Designing a minibinder for a RusA-like endonuclease

The target is a Holliday junction resolvase RusA-like endonuclease from Microbacteriaceae, or possibly one domain of it. Its site is formed mostly by loops and helices and is rich in arginine, lysine and histidine.

Target sequence: MTLLNEQHQTPGGEFVTVLHFDYPRPPVTANQRLHWAHKAKLTRSVRDATAKLAHRIPELGKCRVELTWFVTTKARRDADNIVPTLKAMCDGLVDAGVVTDDTPDLMVKVMPVIEYVKGGIAHMELRIEKIE

Starting minibinder, 87 residues: MTEAEREAEEYAEDFLSLSEEEFKRLLERLGVSQDELFDRFDRLFNAFVAIAEEEEQSLDDDELNRYSDFAWVIVFRELEEEERARQ

Computed backbone of the complex, before any changes:
């Protein structure tokens, strides 16, 4: 059983889905020294992967998005370091038509969360929730 | 920081500071596409990280950047050797 493209609907008809990414580390970070063209390539790759995973999500009008990085070590990590990955994912959601634009009135972006999972598998999940 | 780590960092910083025109000329001189250059780097860098993870090393941003620096040095060395062989 896979958890990719998991979708939930709340009792009020609200829509929640979680996209699973096999990313043990964020593909693009704020602190990584990348050539600008390399960063563009990695960013495009994340954007396209997100659009593919999101293809079955209907247009939500407005949503809240939260990126969680699940880690298996307690090394020091700053949540804002993974914001570039979140940005690429949000662009992918727009490409897939989940919202028409990623402006604040249509997409509320929550600060990324880093969660330690002892004995688990490092990966990332993007939670997308329809909101009013 | 070791001398090898410092030398690799300086090399990578020089590469990353190239202008767009300098970068294009470097690709032409080496006979490599932008995609192939980054693919070679990604394969080597990911191999370094995989080995470090197998050895249960903690991989903070500083350590990842050191692996990145070494990966650039090796990738460019390989490309220079391949181009020299093609003349």
């Amino acid at each position: 059983m896979t958890l990719l493209n998991e979708q939930h609907q709340t009792p009020g008809g609200e829509f929640v889905t979680v996209l699973h990414f096999d990313y043990p580390r964020p593909p693009v970070t704020a602190n990584q020294r990348l050539h600008w063209a390399h960063k563009a390539k990695l960013t495009r790759s994340v954007r396209d992967a997100t659009a593919k995973l999101a293809h079955r999500i209907p247009e939500l009008g407005k949503c809240r998005v939260e990126l969680t990085w699940f880690v298996t070590t307690k090394a020091r990590r700053d949540a804002d370091n993974i914001v570039p990955t979140l940005k690429a994912m949000c662009d992918g959601l727009v490409d897939a038509g989940v919202v028409t634009d990623d402006t604040p009135d249509l997409m509320v972006k929550v600060m990324p969360v880093i969660e330690y999972v002892k004995g688990g598998i490092a990966h990332m999940e993007l939670r997308i929730e329809k909101i009013e | 920081m070791t001398e090898a780590e410092r030398e690799a960092e300086e090399y990578a910083e020089d590469f990353l500071s190239l202008s767009e025109e300098e970068f294009k000329r470097l690709l032409e001189r080496l006979g490599v596409s932008q995609d192939e250059l980054f693919d070679r780097f990604d394969r080597l860098f990911n191999a370094f990280v995989a080995i470090a993870e197998e050895e249960e090393q903690s991989l903070d941003d500083d350590e990842l950047n050191r692996y990145s620096d070494f990966a650039w040095v090796i990738v460019f060395r390989e490309l220079e050797e391949e181009e020299r062989a093609r003349q």

At the start, the binder's first two helices rest against target His35 and Trp36. Helix 3 runs across target His35, Ala37, His38, Lys41 and Arg25, while helix 4 meets target Arg25, Asn31 and Arg33. All structures and binding effects here are computed, not measured. Each design applies its edits to the template, meaning the best binder so far.

Q: Should I expect E20M, F23S and L64Q to leave binding intact, or change it?

A: Change it, for the worse, the prediction says. Binder Met20 lies against target Trp36 as Glu20 does, but the small Ser23 hardly reaches target His35, and Gln64 gives up the leucine's contact with target Arg25. Lost packing may outweigh a new hydrogen bond from binder Asn46 to that arginine. The template stays.

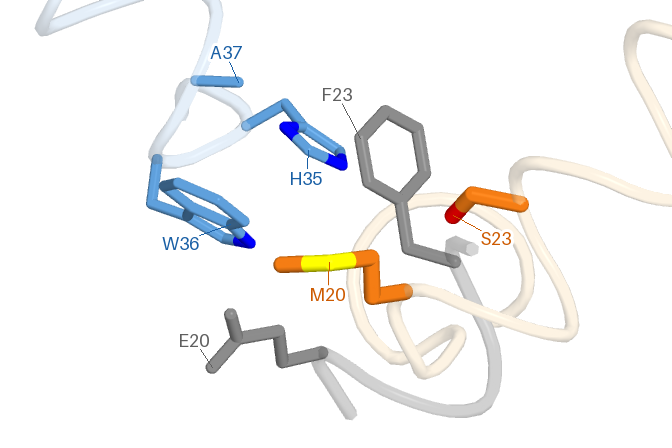
E20M and F23S near target His35, Trp36 and Ala37, with old side chains gray, new ones orange and target residues blue. Dashes in these pictures mark polar contacts in a single prediction; only those that persist from model to model count as bonds in the text.

Q: Are F38H, V49E and D61L likely to strengthen binding?

A: No, they are predicted to weaken it greatly. In the template, binder Phe38 nestles among target His35, Ala37, His38 and Lys41, Val49 leans on target Arg25, and Asp61 hydrogen-bonds to target Asn31. Each edit changes polarity at a contact, but the design cannot be placed reliably, so the cause is uncertain. None is kept.

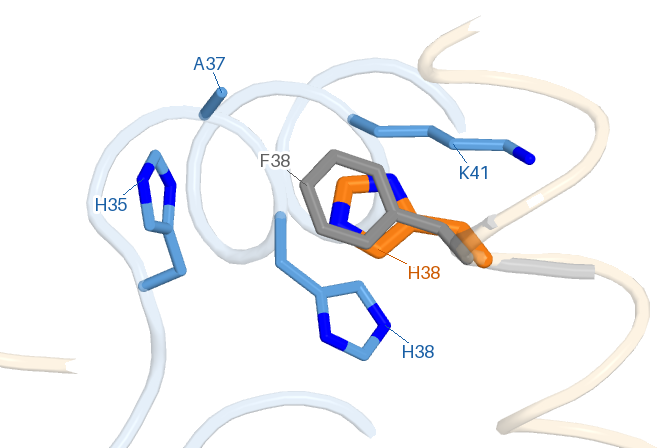
F38H, overlaid on the template's pose, among target His35, Ala37, His38 and Lys41.

Q: What do E9R, S58A and N65D do to binding?

A: They strengthen predicted binding. Binder Asp65 replaces a hydrogen bond to the backbone of target Arg33 with a salt bridge to its side chain. Yet binder Arg9 brings a like charge near that arginine, loop residue 58 still only grazes target Ala75, and binder Glu53 loses its salt bridge to target Arg25. The contacts do not clearly explain the gain. This design becomes the template.

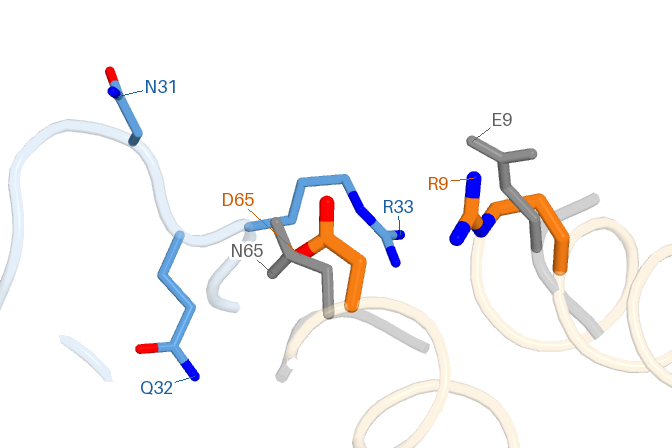
N65D and E9R beside target Asn31, Gln32 and Arg33.

Q: What is the verdict on S33D, D61E and E81R?

A: About neutral, as modelled. Binder positions 33 and 81 make no lasting contact with the target before or after. Binder Glu61 keeps the negative charge and sits more closely against target Asn31, with no evident benefit. The template is unchanged.

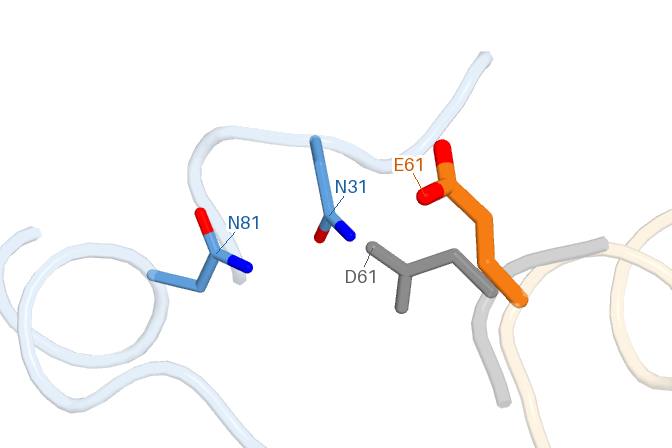
D61E with target Asn31 and Asn81.

Q: Should I expect Q34D, D35W and E53D to preserve binding, or alter it?

A: Expect a change for the worse. In helix 3, binder Trp35 lies against target Lys41 without the aspartate's backbone hydrogen bond, and Asp34 loses a faint touch on target Ala37. Binder Asp53 finds a salt bridge with target Arg77, apparently too little to compensate. The edits are dropped.

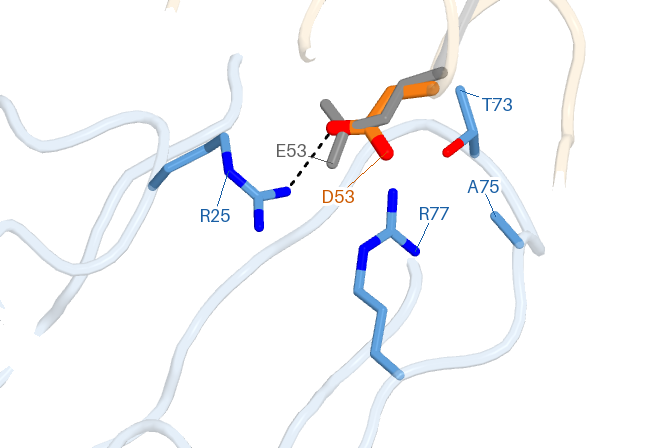
E53D near target Arg25, Thr73, Ala75 and Arg77, with the template overlaid on the new pose.

Q: Are E20Y, F23L and D69E likely to tighten binding?

A: No, predicted binding weakens. Binder Tyr20 still meets target Trp36, and Glu69 still pairs with target Arg33, but binder Asp65 loses its own bridge to that arginine. Target His35 loses packing from binder positions 23 and 38, which may cost more than new bonds from binder Leu18 and Asp35 return. The template stands.

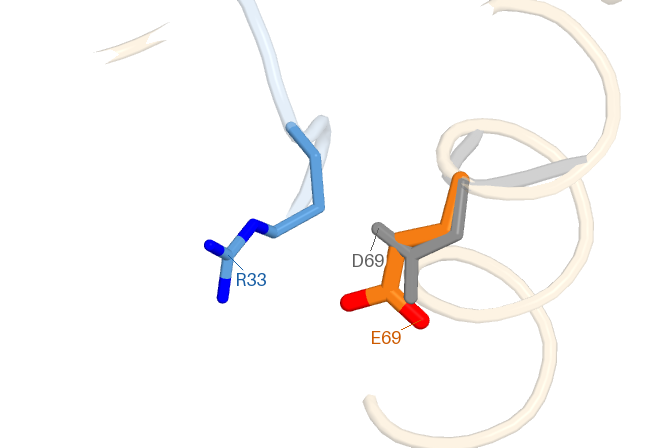
D69E and target Arg33, with the template overlaid on the new pose.

Q: What do D65N, S68L and W72I do to binding?

A: They strengthen it in the prediction. The restored binder Asn65 hydrogen-bonds to the backbone of target Asn31 and Arg33. Binder Leu68 adds nonpolar contact with target Leu34 where serine has no steady partner, while Ile72 gives up a faint touch on target His38. Binder Glu53 also regains its bridge to target Arg25. Helix 4 seems to fit the target loop better, though no single edit can take the credit. All three enter the template.

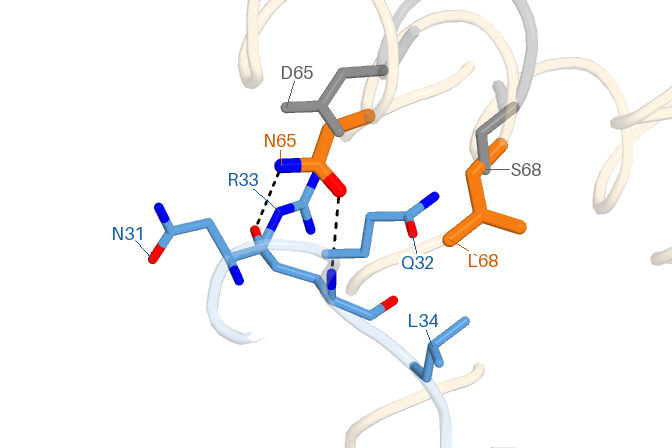
D65N and S68L along target Asn31, Gln32, Arg33 and Leu34.

Q: What is the verdict on F15T, F41L and L64H?

A: Strongly detrimental, as computed. Binder Thr15 loses the ring's contact with target His35. Binder Leu41 still meets target His38, though with a smaller side chain, and position 64 remains marginal at target Arg25. Removing aromatic rings from both histidines is a plausible cause. The template stays.

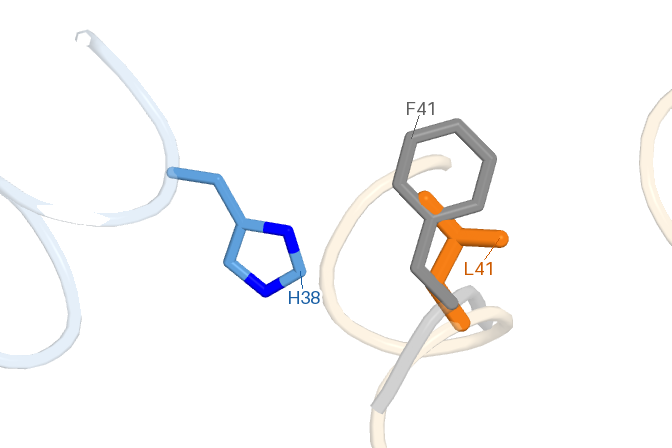
F41L beside target His38.

Q: Should I expect D35E, F38N and F45N to leave binding intact, or change it?

A: Expect it to become much worse. No dependable pose emerges. In the template, binder Asp35 touches target Lys41, and Phe38 sits against target His35 and His38. Binder Phe45 has no steady target contact and might support the fold instead, so the asparagines could disturb both interface and helix. The edits are discarded.

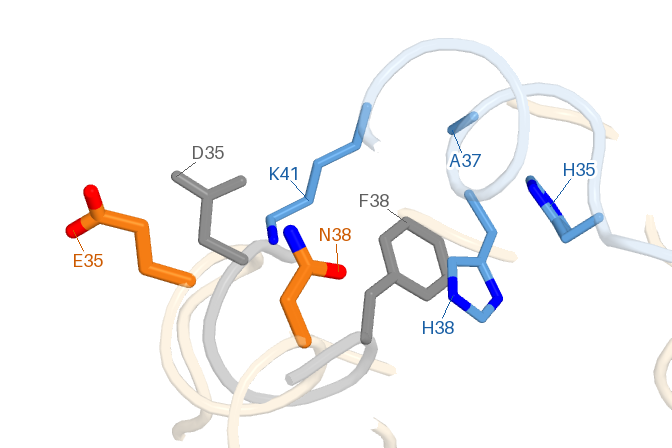
F38N and D35E, overlaid on the template's pose, near target His35, Ala37, His38 and Lys41.

Q: Are R9Q, F15Y and L64F likely to strengthen binding?

A: No, they are predicted to weaken it. Binder Gln9 trades a like-charge approach to target Arg33 for a backbone hydrogen bond, Tyr15 stays on target His35, and Phe64 settles against target Arg25. These contacts do not explain the decline, although binder Phe38 does lose its packing with target His35. The template is retained.

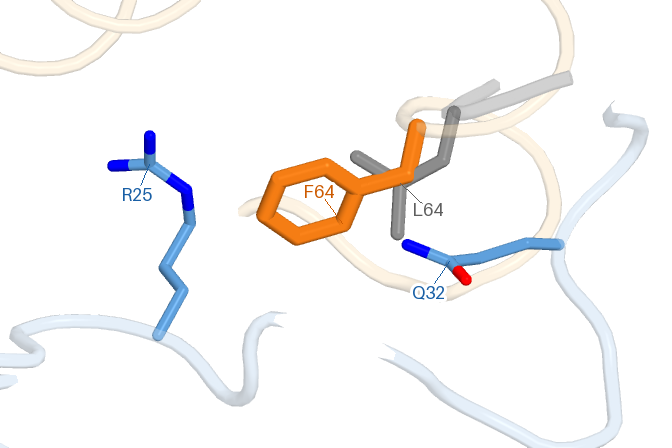
L64F near target Arg25 and Gln32.

Q: What do Q34Y, D35E and D61T do to binding?

A: They weaken modelled binding. Binder Thr61 keeps the hydrogen bond to target Asn31 but lacks the one to target Asn81, which may contribute. Binder Tyr34 loses a slight contact with target Ala37, while Glu35 rests on target Lys41 much as aspartate does. Nothing is carried forward.

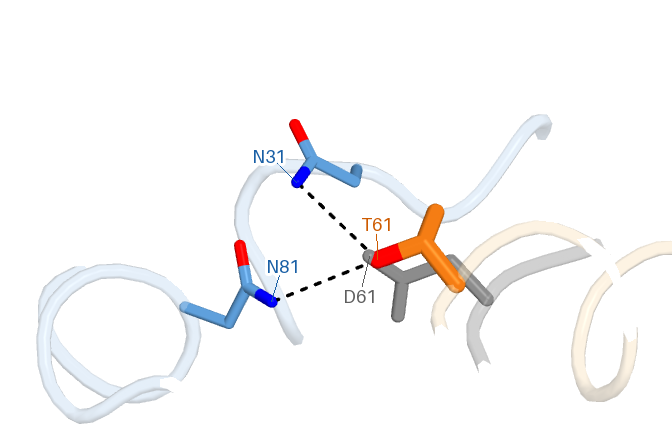
D61T with target Asn31 and Asn81.

Q: What is the verdict on F23L, D61F and D69E?

A: Very detrimental in the prediction, with no trustworthy placement of the binder. The edits remove a ring from target His35, lengthen the acid paired with target Arg33, and put a bulky nonpolar group where binder Asp61 hydrogen-bonds to target Asn31 and Asn81. That polar spot may suit phenylalanine poorly, but its effect is not isolated. The template stands.

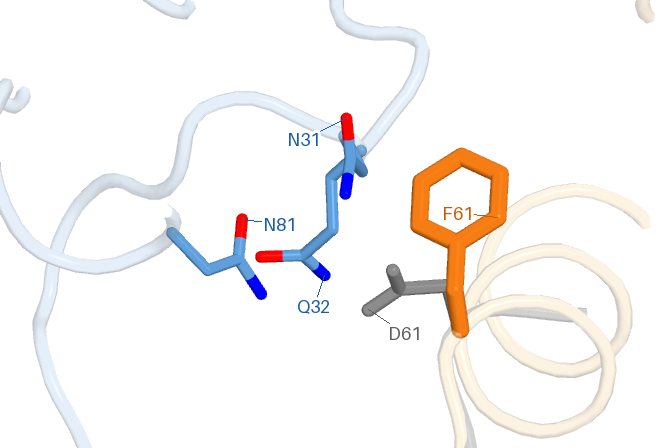
D61F, overlaid on the template's pose, near target Asn31, Gln32 and Asn81.

Q: Should I expect R9E, L16Y and N65W to preserve binding, or alter it?

A: Expect a large change for the worse. All three binder positions touch target Arg33 in the template. Glutamate should suit that charge, so suspicion falls on the larger rings, which may crowd the loop, and on losing the hydrogen bonds of binder Asn65. Without a reliable pose, this remains a guess. The edits are dropped.

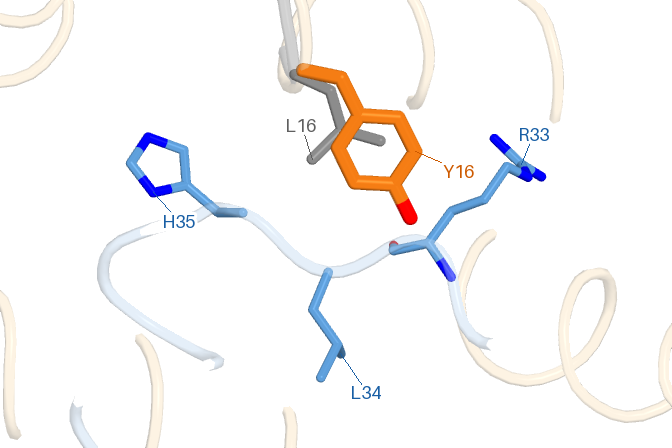
L16Y, overlaid on the template's pose, beside target Arg33, Leu34 and His35.

Q: Are E13D, F45Y and V73L likely to tighten binding?

A: Yes, the prediction says so. Binder Asp13 forms a salt bridge with target Arg33, which the longer glutamate only brushes. Binder Tyr45 just reaches target Gln32, and position 73 still has no steady target contact. Elsewhere, binder Asp35 gains a salt bridge and a backbone hydrogen bond with target Lys41, and Glu53 gains a backbone hydrogen bond with target Thr73. Better charge pairing plausibly helps. This design becomes the template.

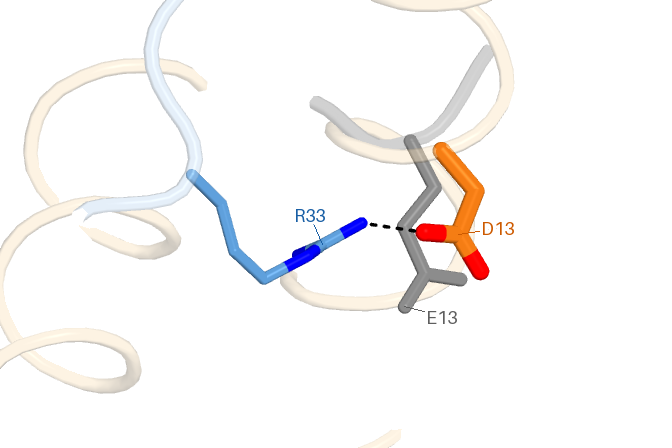
E13D beside target Arg33.

Q: What do F23M, D35T and E56P do to binding?

A: They weaken predicted binding. Binder Met23 stays on target His35, but the uncharged Thr35 loses the bonds to target Lys41, and Pro56 loses the loop's hydrogen bond to the backbone of target Lys74. The binder shifts, gaining some contacts near target Trp36 while parting its Phe38 from target His35 and breaking its Glu53 bridge to target Arg25. The lost polar anchors may explain the move. The template stays.

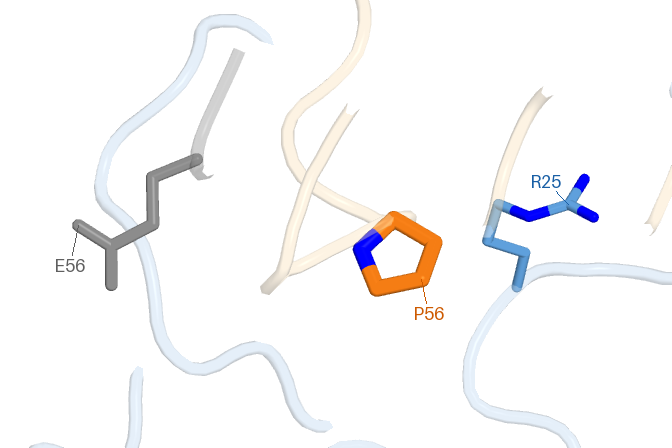
E56P near target Arg25, with the template overlaid on the new pose.

Q: What is the verdict on Q57L, A58S and L68S?

A: Roughly neutral, as computed. In the binder loop, the backbone of Leu57 and the new Ser58 both hydrogen-bond to target Arg76, replacing glancing contacts. Binder Ser68 exchanges packing against target Arg33 and Leu34 for a hydrogen bond to target Gln32. Gains and losses may cancel, and the template is kept.

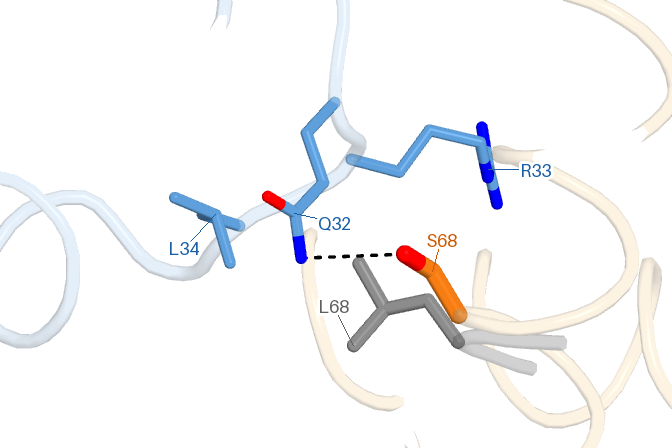
L68S with target Gln32, Arg33 and Leu34.

The best design overall carries E9R, E13D, F45Y, S58A, S68L, W72I and V73L, with position 65 back at asparagine. Its interface is modelled with confidence, and it is predicted to bind far better than the starting minibinder.

Final sequence: MTEAEREAREYADDFLSLSEEEFKRLLERLGVSQDELFDRFDRLYNAFVAIAEEEEQALDDDELNRYLDFAILIVFRELEEEERARQ

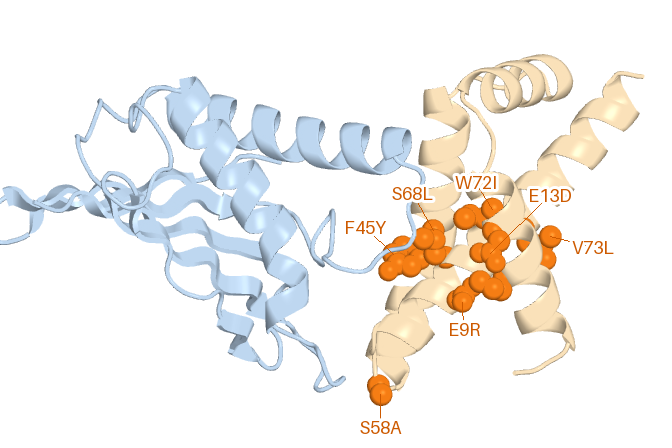
The whole final complex, with the target pale blue, the binder pale orange and side chains that differ from the start as orange spheres.

The predictions favor a binder that covers target His35 and His38 with aromatic and nonpolar side chains, here Phe15, Leu16, Phe23, Phe38 and Phe41. Around that patch, they favor acids facing the target's positive charges: binder Asp13 and Asp69 at target Arg33, binder Asp35 and Asp39 at target Lys41, and binder Glu53 at target Arg25 and Arg77. Compact polar residues, binder Asp61 and Asn65, suit the target loop from Asn31 to Arg33, although glutamate at 61 and aspartate at 65 appear tolerated.

Because the edits come in groups, the cautions are inferences. Every design that replaces binder Phe15, Phe23, Asp35, Phe38, Leu64 or Asp69 has weaker predicted binding. Above all, the predictions argue against a polar residue in place of binder Phe38, stripping the rings from binder positions 15 and 41 together, and bulky nonpolar side chains at binder positions 61 and 65.